Our target is a lipocalin-like protein from Flavobacterium.

Target sequence: MKNIKILSLFALLILLGCNGDDDNRNDITLSGEWKLIEVNGTIAGIRHLFVPGIIKWNFNTSNHTFTVVNNNTDETKQDVLESGTYTYSIEGNDATPELCNQTLVLDGTNYGCYSITTTTLQINQGEADGIIIKLIR

Starting nanobody, numbered sequentially: EVQLVESGGGLVQPGGSLTLSCAASGFTFSDYAMAWYRQAPGKKRELVAGIRRNGRTYYMDSVKGRFTISRDNAKNSVYLQMNSLRAEDTAVYYCAADRTWVTDSFAYWGQGTLVTVSS

Here is the predicted structure of the unmutated complex.
Amino acid sequence: MKNIKILSLFALLILLGCNGDDDNRNDITLSGEWKLIEVNGTIAGIRHLFVPGIIKWNFNTSNHTFTVVNNNTDETKQDVLESGTYTYSIEGNDATPELCNQTLVLDGTNYGCYSITTTTLQINQGEADGIIIKLIR
Amino acid sequence: EVQLVESGGGLVQPGGSLTLSCAASGFTFSDYAMAWYRQAPGKKRELVAGIRRNGRTYYMDSVKGRFTISRDNAKNSVYLQMNSLRAEDTAVYYCAADRTWVTDSFAYWGQGTLVTVSS
């Protein structure tokens, strides 16, 4: 049946993270504070820019929540969410797998594909009238 | 099934007043931001006024002081009081709803109600 070497190798790989095959690295990277810097609409081409720090999103990956502190006072800008605590989830993308395999759902709204590095988070809704959200840390 | 049903449009003389209403169903109304958009023939649809779930409001510059948005969460309704109407306010007015403040991409829209301001 299963031998100790195989179990140890799988357990070690899980503990050390994944080499691009598993989205657990994205959850770990998502954790913590992100500063919203840009929201734009793909149809209108309008870019709403924010000074880093006036709007902060803080993800808690242990309970799949995030908090928003929104100090923006310019109501002509798309700032997405008011201050509060929200749930998030990572959902599969069966509809358009050629774009991405996973999507980010924020407060019950699917904002589409996301890409993440150690310092950047970008969420692209991907629809003709969808929005693009950019955050840094 | 989400529905947004506007009413209160009509013909009015310059300087007159109208109250637009939007009755919402199919979602938890208090969880949504509400907005009024308008579109004149040949023009892009534009955000006129909005009200967030926390009650915070927005008005485009040309309507500030003349228009008032309000919501009644018990009646699942949002209203636009339009005073001192001008010819340039002539448009189809749309009610829109979204859980978030996204000025270009609200998730739900009504059918529209025509407001005509003409002498």

All the structures and binding changes here were predicted by computer rather than measured.

## Tyrosine at 100

Let's begin with T to Y at position 100, in the binder's CDR3, where threonine rested against the target's V80 and L81. The variant was predicted to lower affinity. It gave no reliable pose, so we can only infer that the ring was too bulky.

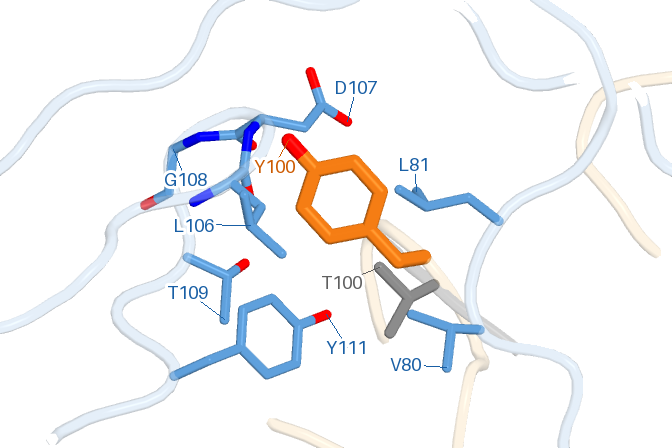
T to Y at position 100, overlaid on the earlier pose, with the old side chain gray, the new one orange and target residues, including V80 and L81, blue. Each close-up shows one of several predicted models, with close polar atoms joined by dashes; a bond that most other predictions lack is treated as absent in the text.

## Tyrosine at 56

Next came R to Y at position 56, in CDR2. Arginine formed a salt bridge with target E75 and hydrogen-bonded to the backbone of target N72. With tyrosine, the modelled binder held on less firmly. Its placement was uncertain, but losing the charge beside E75 probably hurt.

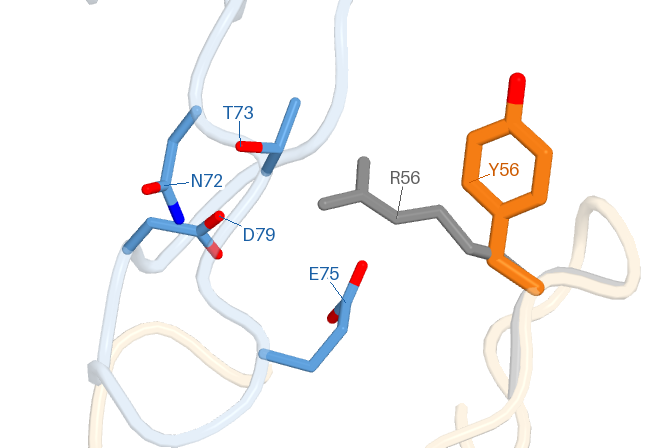
R to Y at position 56, overlaid on the earlier pose near target N72 and E75.

## Lysine at 52

R to K at position 52 altered a CDR2 residue that bridged the target's acidic E75 and D79. The predicted interaction was about as strong, and the starting design stayed. Lysine kept the D79 bridge and leaned on target E82, while binder W101 lost a hydrogen bond to E75. New packing, including binder V102 against target V80, may have offset the losses at E75.

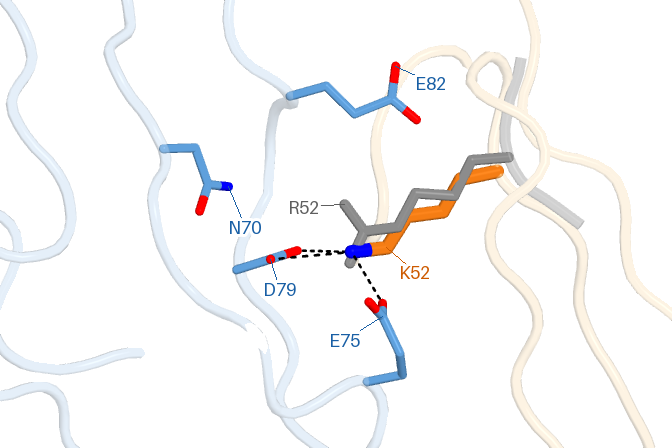
R to K at position 52, with target E75, D79 and E82.

## Aspartate at 105

Now consider S to D at position 105, where the CDR3 serine only grazed target I131. With this change, binding was expected to go down. No dependable pose emerged, and so faint a contact offered little explanation.

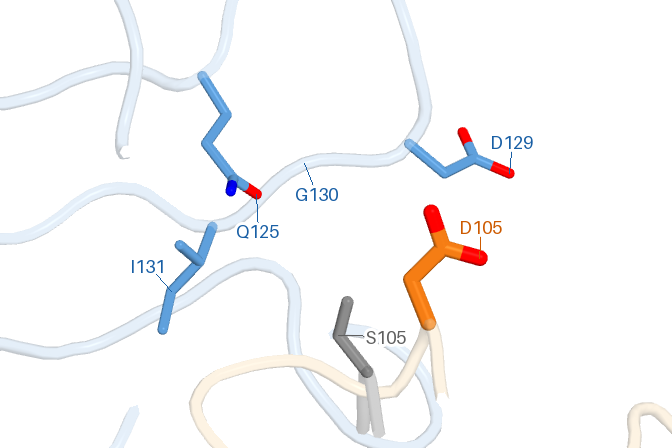
S to D at position 105, near target D129 and I131.

## Alanine at 100

T to A at position 100 trimmed the side chain lying against target V80 and L81. The variant was predicted to enhance affinity and became the best design so far. Alanine touched only V80, and binder R53 lost its salt bridge to target E82. Those losses don't explain a gain, though a smaller residue perhaps sat more comfortably against this hydrophobic stretch.

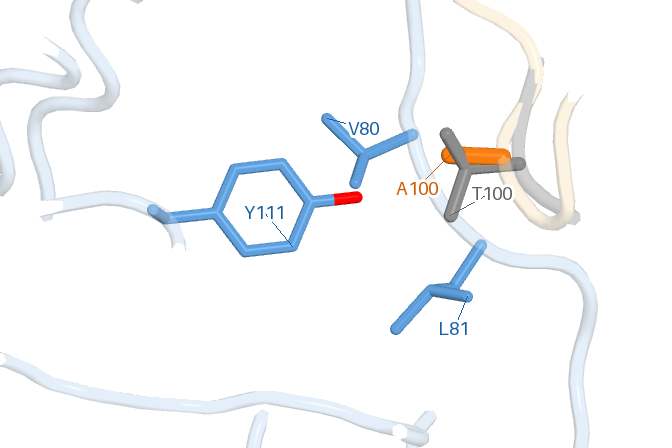
T to A at position 100, with target V80, L81 and Y111.

## Tryptophan at 100

On that new background, A to W at position 100 replaced the methyl group touching target V80. The binder was predicted to hold far less firmly. It could not be placed with confidence, but with alanine ahead of threonine and both aromatics behind, crowding seemed likely.

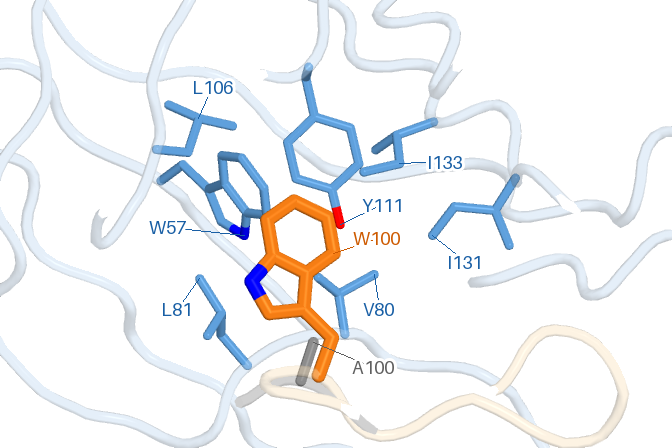
A to W at position 100, among target V80, L81 and Y111.

## Tyrosine at 101

Next door was W to Y at position 101. Tryptophan hydrogen-bonded to the backbone of target E75, and its main chain paired with that of target V80. In this variant, the computed interaction was greatly weakened. The pose was unresolved; possibly tyrosine could not reproduce the indole's shape and hydrogen-bond geometry.

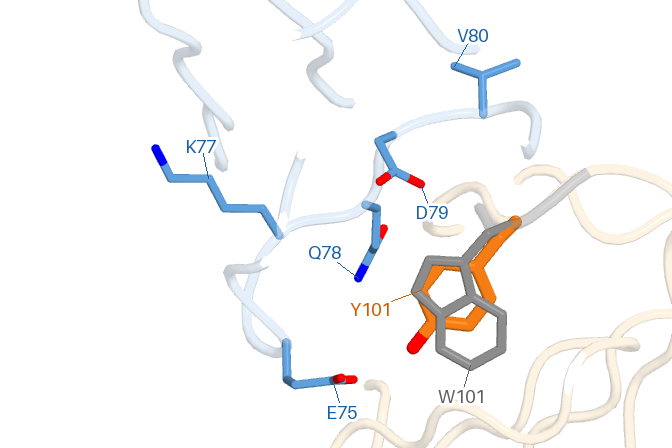
W to Y at position 101, near target E75 and V80.

## Tyrosine at 99

R to Y at position 99 replaced a CDR3 arginine that held target D107 by both its charge and its backbone. Predicted binding went down. Tyrosine still hydrogen-bonded to D107, but the salt bridge was gone and the binder shifted. CDR2 gained contacts while A100 and W101 lost their hold on target V80, suggesting that arginine had helped keep CDR3 in register.

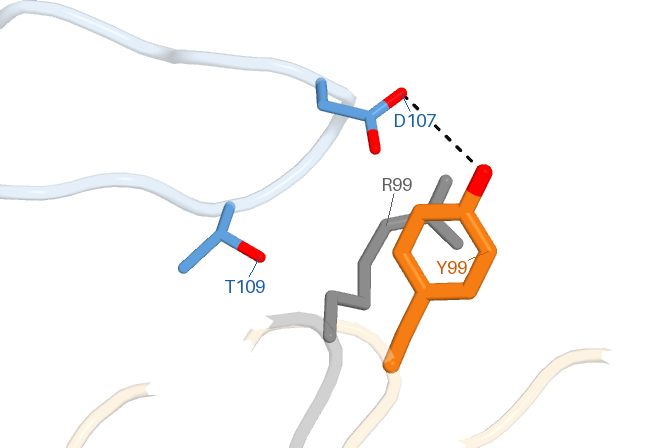
R to Y at position 99, with target D107 and T109.

## Glutamate at 52

R to E at position 52 reversed the charge paired with target E75 and D79. This variant was predicted to lower affinity sharply. No trustworthy pose was found, but repulsion among the carboxylates was the natural inference.

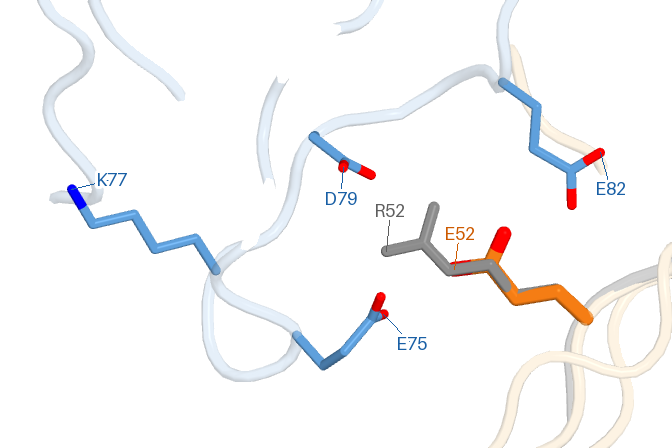
R to E at position 52, overlaid on the earlier pose near target E75 and D79.

## Aspartate at 105, alongside A100

S to D at position 105 returned, now with A100 present and serine skimming target Q78, D129, G130 and I131. The modelled binder held about as firmly, and the change was not kept. Aspartate settled against I131. Its earlier penalty apparently depended on the surrounding design.

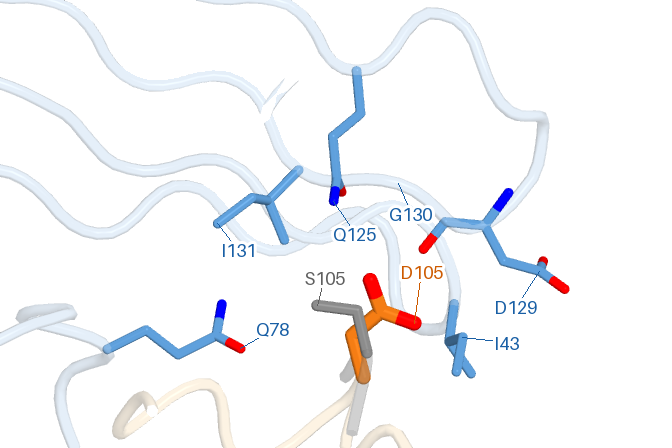
S to D at position 105, with target Q78, D129 and I131.

## Threonine at 56

R to T at position 56 put a short, neutral residue where arginine formed a salt bridge with target E75. The predicted interaction was weakened. Threonine still touched E75, without the bridge, and binder D104 lost a backbone hydrogen bond to target Q78. As with tyrosine, contact alone seemed a poor substitute for charge.

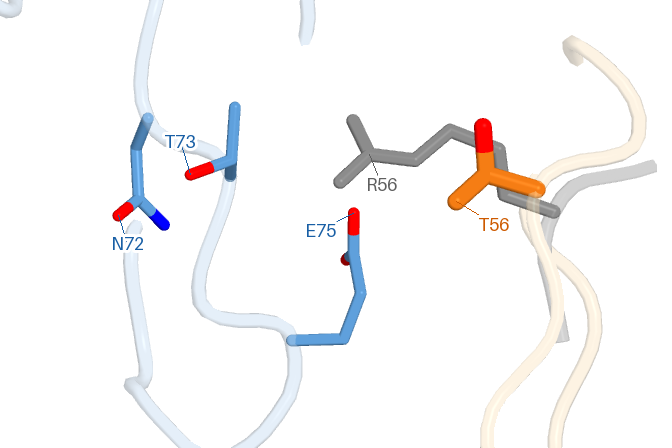
R to T at position 56, with target N72, T73 and E75.

## Leucine at 102

V to L at position 102 lengthened a CDR3 side chain that scarcely reached target Q78 and I131. Computed binding went up, making this the best design so far. Leucine nestled against Q78 and V80 in a target loop and I131 on a strand, and binder R53 regained its bridge to target E82. The extra reach probably filled space that valine had left open.

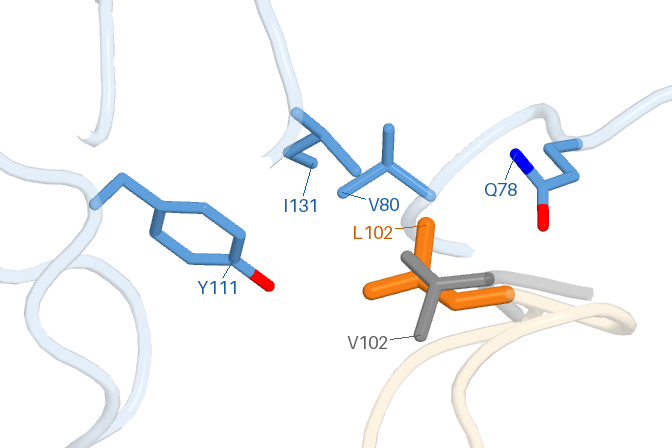
V to L at position 102, with target Q78, V80 and I131.

## Lysine at 52, alongside A100 and L102

R to K at position 52 was then repeated on this design, where arginine still bridged target E75 and D79. This time the binder was predicted to hold far less firmly. Lysine kept those bridges, but binder N54 lost a hydrogen bond to target E82, and L102 came away from target I131. Perhaps this interface needed arginine's reach and shape as well as its charge, where the starting one could adjust.

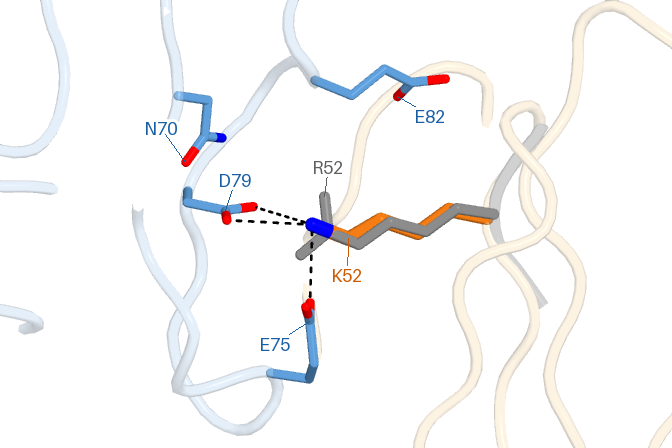
R to K at position 52, near target E75, D79 and E82.

## Leucine at 103

T to L at position 103 replaced a CDR3 threonine linked to target Q78 by a backbone hydrogen bond. The modelled interaction was strengthened, and the change was carried forward. Leucine lay along target T76, K77 and Q78. Contacts with Q78 rearranged: binder L102 traded packing for a hydrogen bond, S105 gained a bond and D104 lost one. Even polar residues offer carbon surfaces, and covering them may explain the gain.

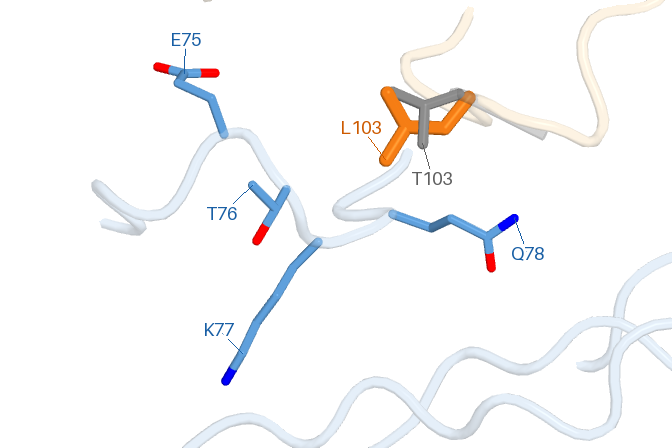
T to L at position 103, with target T76, K77 and Q78.

## Glycine at 101

W to G at position 101 removed a ring that now rested on target E75, from a residue bonded to the backbone at E75 and V80. Binding was expected to fall steeply. Glycine made no lasting contact and the binder shifted, with R52 and R56 losing their bridges to E75 despite new contacts nearby. Together with the tyrosine result, this suggested that the indole anchored the pose.

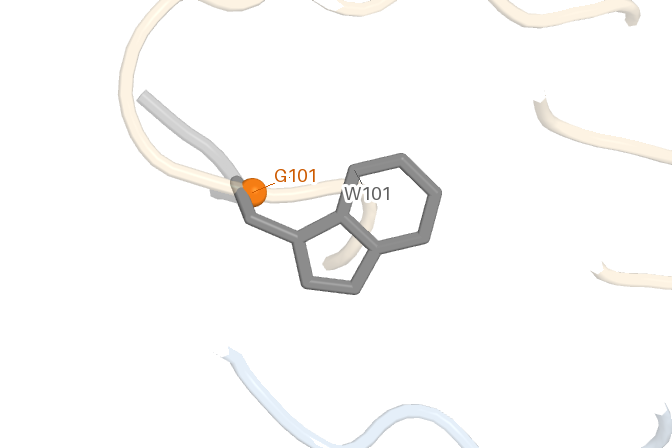
W to G at position 101, with the old binder overlaid on the new pose.

## Phenylalanine at 52

R to F at position 52 put an uncharged ring in place of the partner of target E75 and D79. The variant was predicted to lower affinity greatly. Its pose remained uncertain, but phenylalanine presumably left those acids unsatisfied.

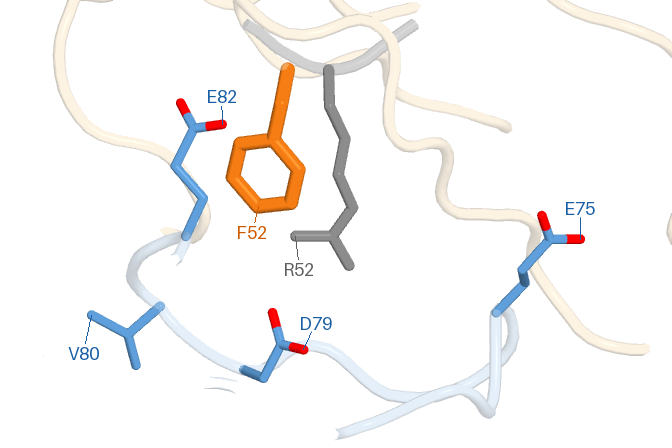
R to F at position 52, near target E75 and D79.

## What this target wants

The best design overall combined T to A at position 100, V to L at position 102 and T to L at position 103. Its interface was confidently modelled, and its predicted binding was far better than the start's.

Final sequence: EVQLVESGGGLVQPGGSLTLSCAASGFTFSDYAMAWYRQAPGKKRELVAGIRRNGRTYYMDSVKGRFTISRDNAKNSVYLQMNSLRAEDTAVYYCAADRAWLLDSFAYWGQGTLVTVSS

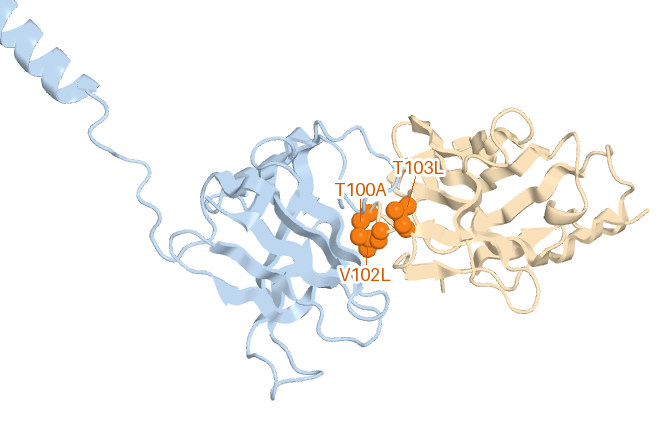
The final complex, with the target pale blue, the binder pale orange and the changed side chains as orange spheres.

So what did the predictions favor? First, binder arginines facing the target's acidic loops: R52 with E75 and D79, R56 with E75, and R99 with D107. Binder R53, N54 and Y58 also made contacts but were never varied. Second, a closely fitted CDR3: a small alanine at 100 against target V80, tryptophan at 101, and leucines at 102 and 103 to reach target I131 and the loop from T76 to V80.

They disfavored aromatics at 100, shrinking W101, and giving up the positive charge at 52, 56 or 99. Lysine at 52 and aspartate at 105 were each tolerated in one design and penalized in another, so a change predicted to be harmless deserves another look once its neighbors have changed.